User: The target is a uracil-DNA glycosylase-like domain-containing protein from Comamonadaceae.

Target sequence: MHFHRGRHPTAFIFSAPGAKEKASGKPVTGDTGTNLEEALAYLADARPDVFPSRTRYDYRITNAFATPLARSLGDRRTEATREEILSPENVLRVKQELKGIPLVVLCGAKAAYLADVLRESGFQVVRCSHTGNRGLVSKHNAASKGGATPEARRALRIRAWAQCLLEQLPVERG

Starting minibinder: QRPPTPVVRRFRRLAAALRRVLADPGNAGAYDLDGLIASIDEFADLADSDDDDDPDGAGITDEQLEEFMDAYLEIKELA

Folding the sequences together gives this model.
Amino acid sequence: MHFHRGRHPTAFIFSAPGAKEKASGKPVTGDTGTNLEEALAYLADARPDVFPSRTRYDYRITNAFATPLARSLGDRRTEATREEILSPENVLRVKQELKGIPLVVLCGAKAAYLADVLRESGFQVVRCSHTGNRGLVSKHNAASKGGATPEARRALRIRAWAQCLLEQLPVERG
Amino acid sequence: QRPPTPVVRRFRRLAAALRRVLADPGNAGAYDLDGLIASIDEFADLADSDDDDDPDGAGITDEQLEEFMDAYLEIKELA
Repeated sequence: MHFHRGRHPTAFIFSAPGAKEKASGKPVTGDTGTNLEEALAYLADARPDVFPSRTRYDYRITNAFATPLARSLGDRRTEATREEILSPENVLRVKQELKGIPLVVLCGAKAAYLADVLRESGFQVVRCSHTGNRGLVSKHNAASKGGATPEARRALRIRAWAQCLLEQLPVERG
Repeated sequence: QRPPTPVVRRFRRLAAALRRVLADPGNAGAYDLDGLIASIDEFADLADSDDDDDPDGAGITDEQLEEFMDAYLEIKELA
């Protein structure tokens, strides 16, 4: 399990640890993390009150399910089920890891299962796509129209992801 | 090579339907476009995950998914 405490009052929740995260001992070390950091530049520029840092590890990071599933190929249960994610034991673990965090960003369809239970527990919850390349293409490909290169299209999807997040935040009051 | 999973089979079926509609826009009237759009929306939720440990999606490259989602946007303009 890869939980990162961070130092700012915002947390990101992803699906489950992967092989790269196990090897490194840190969460979100692959494209998921690279894309998240690129998005943080936009978020920090637009709402520095919520996102004061452009560095992913200044934020709390955890997963909807703590244990990687078995890696046997061809198994239809390669991800945690809704029932496993919503089990009382797992929900307790997530709430403990989020203690003291007012804002939680759920990244991807599996993390989104936690939305209602976290709102009922008093967290402000924002729902976003996963920041892996597959999630960005699946949810934000429309924004990439007109990008001349794969890198330009990826950057446009990341900006759209950040904008979608920003639109869910309360209006800053002066 | 791994045999195709239900997710990859669903992707291939939806991609083929998109290609047939786009190859001849006159075919759009012969298809349930709203139903096709809904099926692709459901598939997009299944694809909204980390792909490292999701073998159901392992037979779909990023390029294939991008081309698929581009075709989907074109179909939405027809509906």

Model: All structures and binding outcomes here are computational predictions, not experimental measurements.

User: True or false: with p.Ala47Glu, the binder is predicted to bind less well than the starting design.

Model: False; it is predicted to bind about as well. Ala47, in binder helix 3, only grazes target Arg134, Gly135 and Ser138. Glutamate forms a salt bridge with Arg134, but the new charge pair brings no clear benefit. The starting design remains the parent, the best design so far.

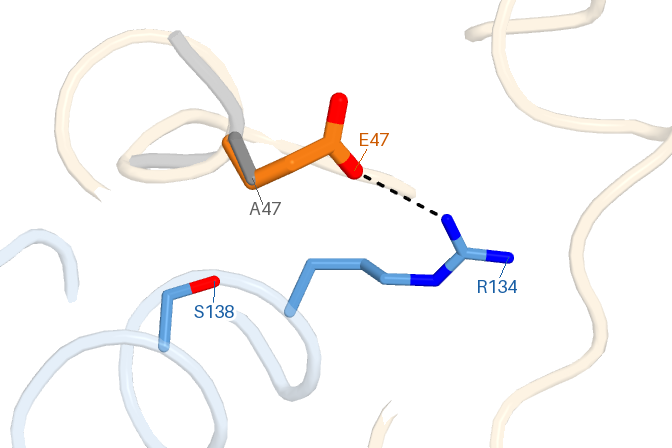
Close-up of p.Ala47Glu, with the old side chain gray, the new one orange, and target Arg134 and Ser138 blue. Here and below, any dashes link polar atoms that lie close in one sampled model; only those that persist from model to model count as bonds in the text.

User: Is it true that p.Asp50Val would leave binding unaffected?

Model: No, predicted binding rises. In this binder loop, Asp50 rests against target His130, whereas valine lies against target Glu79. Removing a negative charge near that glutamate may help. Binder Ser49 also trades its hydrogen bond to Glu79 for contacts with target Ser15 and Lys110. This variant becomes the parent.

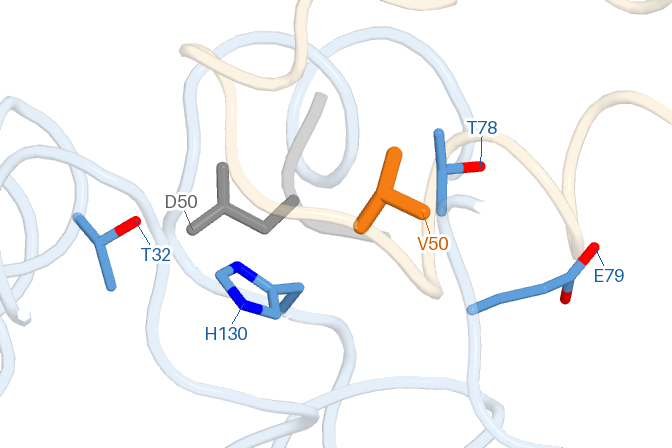
Close-up of p.Asp50Val with target Thr32, Thr78, Glu79 and His130.

User: Is the variant with p.Asp62Leu and p.Glu77Ala better, worse or the same as the parent?

Model: Better, by prediction. In binder helix 4, Asp62 hardly reaches target Asn133 and Arg134, while leucine settles against both and against Val137. Binder position 77 has no lasting contact before or after. That points to nonpolar packing by leucine, though this trial cannot separate the mutations. Both carry forward.

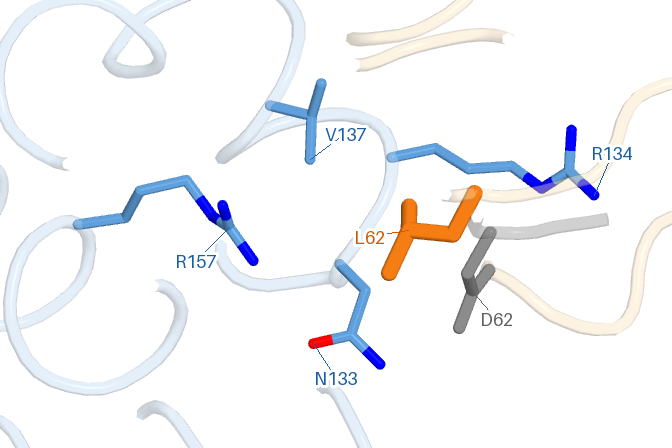
Close-up of p.Asp62Leu with target Asn133, Arg134, Val137 and Arg157.

User: Does p.Leu62Pro undermine what the parent does well?

Model: Yes, it undermines predicted binding. Proline gives up leucine's contacts with target Asn133, Arg134 and Val137. It also lacks the backbone amide hydrogen used in helical bonding, so it may disturb helix 4. Leu62 stays.

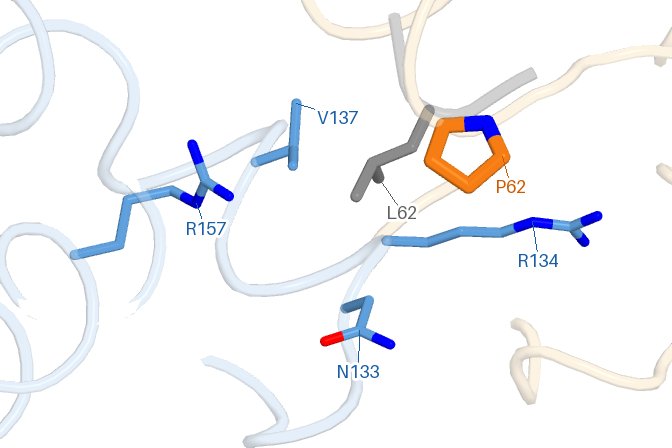
Close-up of p.Leu62Pro with target Asn133, Arg134, Val137 and Arg157.

User: True or false: with p.Leu62Asp, the binder no longer matches the parent.

Model: True, it is expected to bind less well. Aspartate only brushes target Asn133 and Arg134 and misses Val137. Because binder Ala77 is retained, this reversal isolates leucine's contribution, probably a nonpolar fit against the valine and the arginine's carbon chain. The parent is kept.

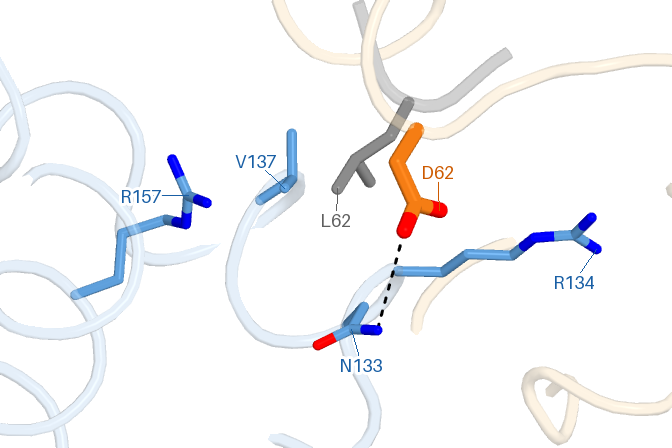
Close-up of p.Leu62Asp with target Asn133, Arg134, Val137 and Arg157.

User: Would p.Ser49Ala leave binding unaffected?

Model: No, modelled binding drops. Ser49, in binder helix 3, touches target Lys110 and shares a backbone hydrogen bond with target Ser15. Alanine keeps only the Lys110 contact, and the backbone bond between binder Asp48 and target Ala109 also disappears. Serine's hydroxyl may help position this stretch. Ser49 stays.

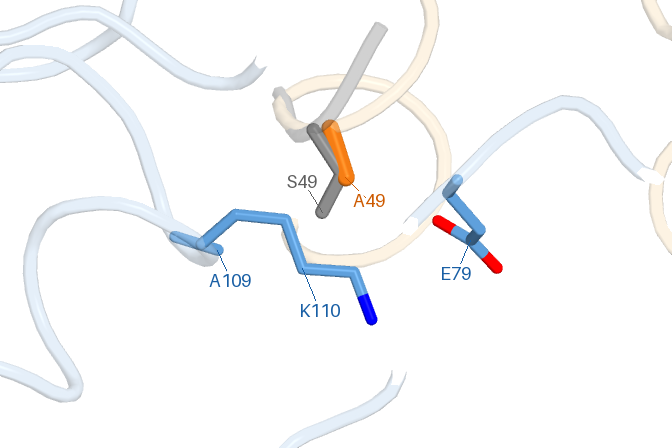
Close-up of p.Ser49Ala with target Glu79, Ala109 and Lys110.

User: Is p.Ser49Met better, worse or the same for binding?

Model: Worse, in the prediction. Methionine lies against target Ala109 as well as Lys110, yet the same two hydrogen bonds are lost. Since a smaller and a larger nonpolar residue both fall short, the position seems to prefer a small polar one. The parent is unchanged.

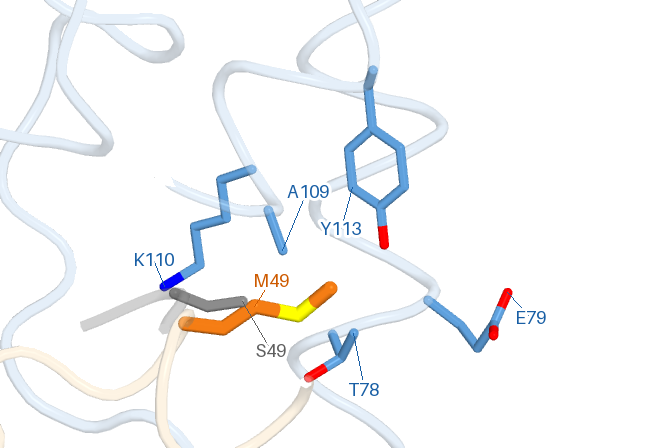
Close-up of p.Ser49Met with target Thr78, Glu79, Ala109, Lys110 and Tyr113.

User: Do p.Asp52Gln and p.Asp70Glu together undermine the parent?

Model: Yes, predicted binding is far worse. Asp52, in the binder loop, nestles against target Gly132 and Asn133, hydrogen bonding to Asn133 and to the backbone of Asn133 and Arg134. Glutamine loses all this and touches only target Asp31. In helix 4, Glu70 keeps the salt bridge to target Lys145 but loses the hydrogen bond to target Asn141. Either longer side chain may fit poorly, so neither takes the blame alone. Both are dropped.

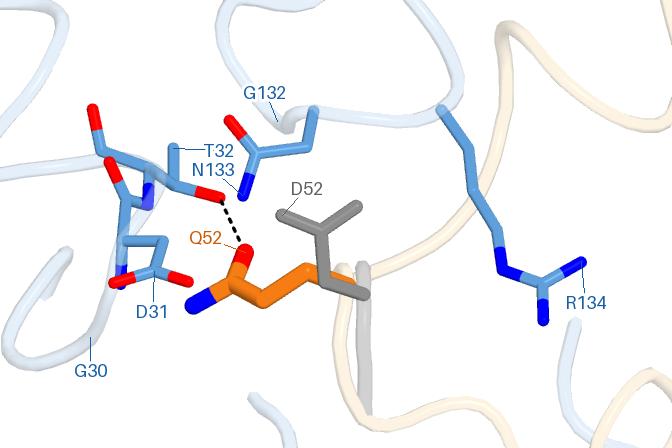
Close-up of p.Asp52Gln with target Asp31, Gly132, Asn133 and Arg134.

User: True or false: with p.Glu66Gln, predicted binding falls below the parent's.

Model: False; it is predicted to be about the same. Glu66, in binder helix 4, forms salt bridges with target Arg153 and Arg157. Glutamine still touches Arg153 and hydrogen bonds to Arg157, while binder Asp70 picks up a bridge to Arg153, which may compensate. The parent keeps Glu66.

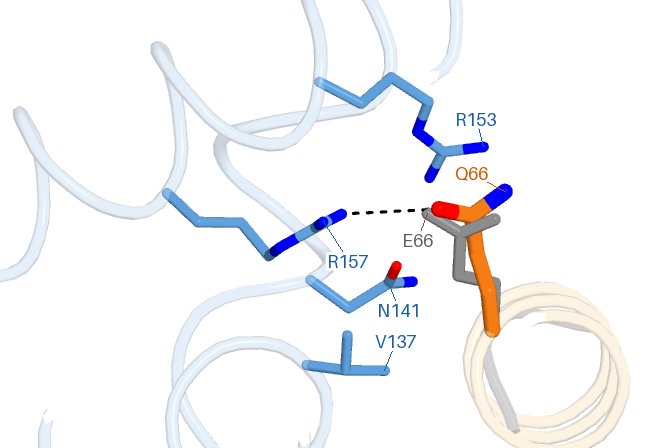
Close-up of p.Glu66Gln with target Val137, Asn141, Arg153 and Arg157.

User: Is it true that p.Glu66Ile with p.Met69Leu would leave binding unaffected?

Model: No, computed binding drops sharply, and the binder sits differently on the target. In the parent's helix 4, Glu66 pairs with the two target arginines and Met69 lies across target Val137, Ser138 and Asn141. Neither replacement holds a stable contact. This trial cannot apportion the loss, and neither mutation is kept.

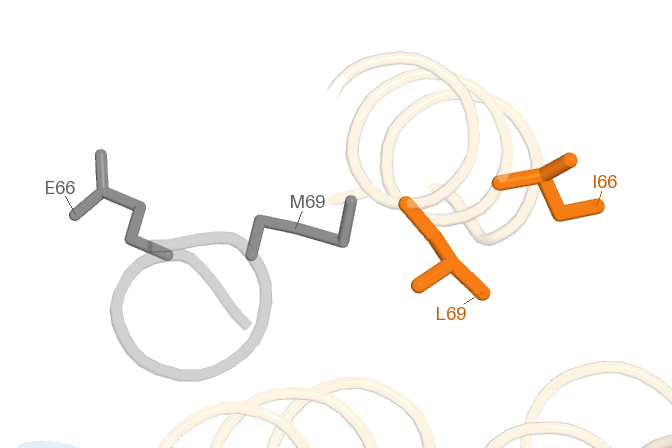
Close-up of p.Glu66Ile and p.Met69Leu, with the old binder laid onto the new pose and no target residue near enough to draw.

User: Is p.Asp70Asn with p.Ala77Glu better, worse or the same?

Model: About the same, as modelled. Binder Asn70 loses the salt bridge to target Lys145 but keeps the hydrogen bond to target Asn141, and position 77 still has no regular partner. The charge at 70 therefore looks dispensable, although the two mutations could offset each other. The parent stands.

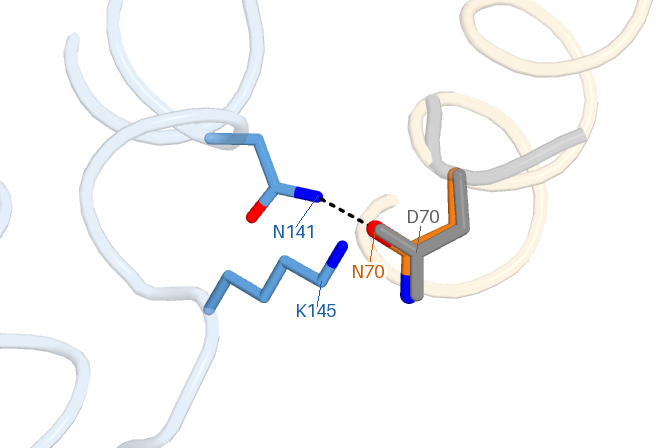
Close-up of p.Asp70Asn with target Asn141 and Lys145.

User: Do p.Asp52Tyr and p.Asp56Tyr undermine what the parent does well?

Model: Yes, the predicted loss is large. In the parent's loop, Asp52 bonds to target Asn133 and Arg134, while Asp56 forms a salt bridge with target Arg71 and a hydrogen bond with target Thr78. The variant cannot be placed reliably, so its contacts are unknown. Bulky rings may not fit at one or both sites, and both aspartates stay.

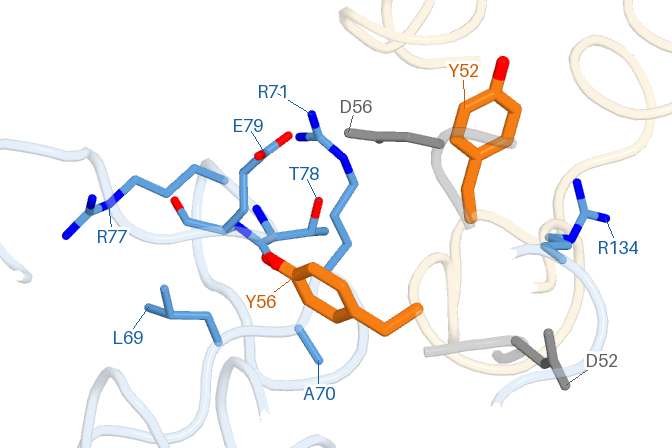
Close-up of p.Asp52Tyr and p.Asp56Tyr laid onto the parent's pose, with target residues including Arg71, Thr78 and Arg134.

User: True or false: with p.Met69Leu alone, the binder falls short of the parent.

Model: True, it is predicted to bind far less well. Like methionine, leucine touches target Val137, Ser138 and Asn141. The backbone bond from binder Asp48 to target Ala109 is lost, but p.Glu66Gln loses it without penalty, so the contacts do not explain the drop. Flexible, unbranched methionine may simply fit better. This mutation could account for much of the earlier loss alongside p.Glu66Ile. Met69 stays.

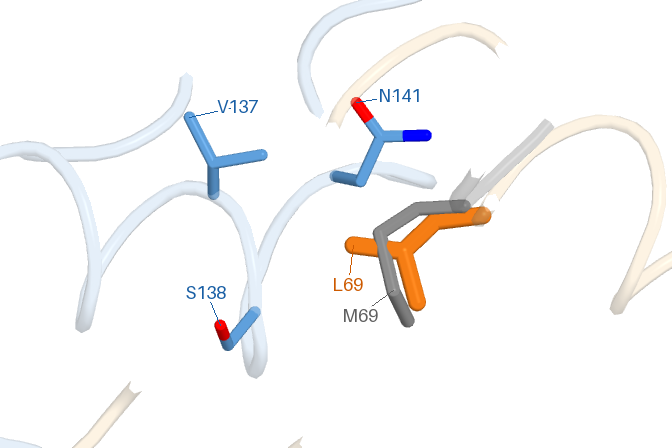
Close-up of p.Met69Leu with target Val137, Ser138 and Asn141.

User: Would p.Gly57Phe leave binding unaffected?

Model: No, binding is expected to rise. Gly57, in the binder loop, makes a backbone hydrogen bond with target Arg134. Phenylalanine keeps it and adds packing against that arginine, plausibly because aromatic rings pair well with its flat, positive group. Binder Ala44 also gains a backbone hydrogen bond with target Ser138. This variant becomes the parent.

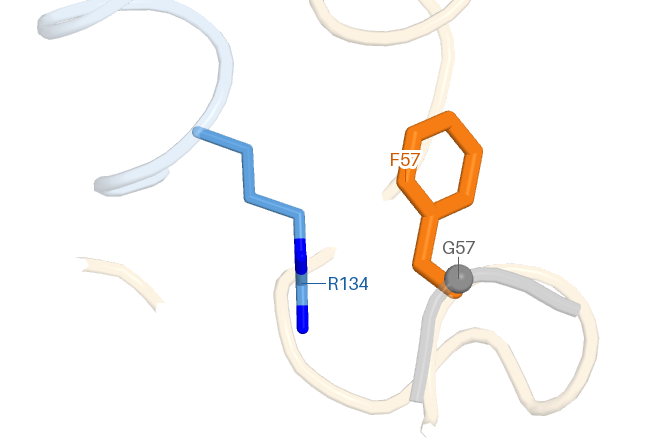
Close-up of p.Gly57Phe with target Arg134.

User: Is p.Asp48Glu better, worse or the same as the parent?

Model: Far worse, by prediction. Asp48, in binder helix 3, tucks among target Gly108, Ser129, Gly135 and Lys139 and hydrogen bonds to the backbone of target Ala109 and His130. The variant has no trustworthy placement from which to read contacts. As the charge is unchanged, the extra methylene is probably too much for a snug site. Asp48 stays.

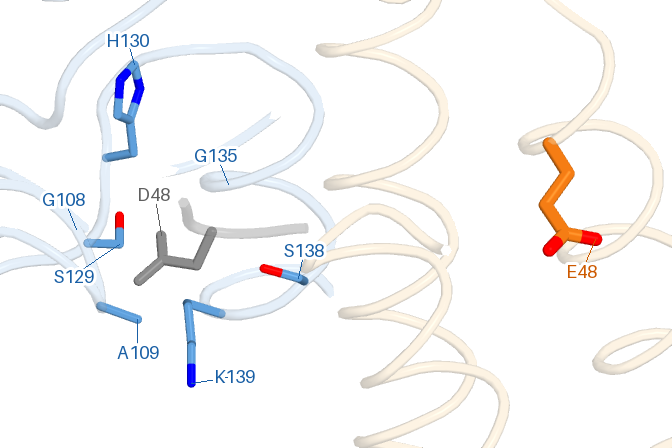
Close-up of p.Asp48Glu laid onto the parent's pose, with target Gly108, Ala109, Ser129, His130, Gly135, Ser138 and Lys139.

User: Which design is best overall?

Model: The one carrying p.Asp50Val, p.Gly57Phe, p.Asp62Leu and p.Glu77Ala. It is predicted to bind far better than the start, and its interface is modelled with confidence.

Final sequence: QRPPTPVVRRFRRLAAALRRVLADPGNAGAYDLDGLIASIDEFADLADSVDDDDPDFAGITLEQLEEFMDAYLEIKALA

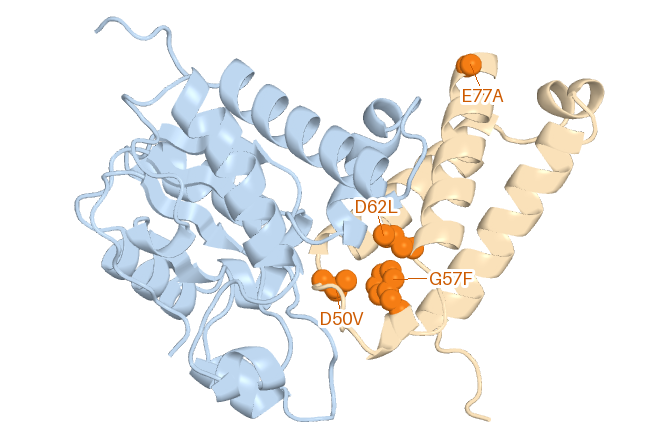
The whole final complex, with the target pale blue, the binder pale orange and side chains that differ from the start as orange spheres.

User: What does this target want from a binder?

Model: The predictions favor short polar side chains against the target's backbone: binder Asp48 at target Ala109 and His130, and probably binder Asp52 at target Asn133 and Arg134, though Asp52 changes only in paired mutations. Nearby, they favor serine at binder position 49 and valine over aspartate at 50.

They also favor nonpolar packing along the target helix, with binder Phe57 on target Arg134, Leu62 on Arg134 and Val137, and Met69 across Val137, Ser138 and Asn141. Binder positions 66 and 70 appear to accept either acids or their amides, and an extra salt bridge from 47 adds little.

They argue against lengthening Asp48, putting alanine or methionine at 49, placing tyrosines at both 52 and 56, using proline or aspartate at 62, and treating leucine as a substitute for Met69.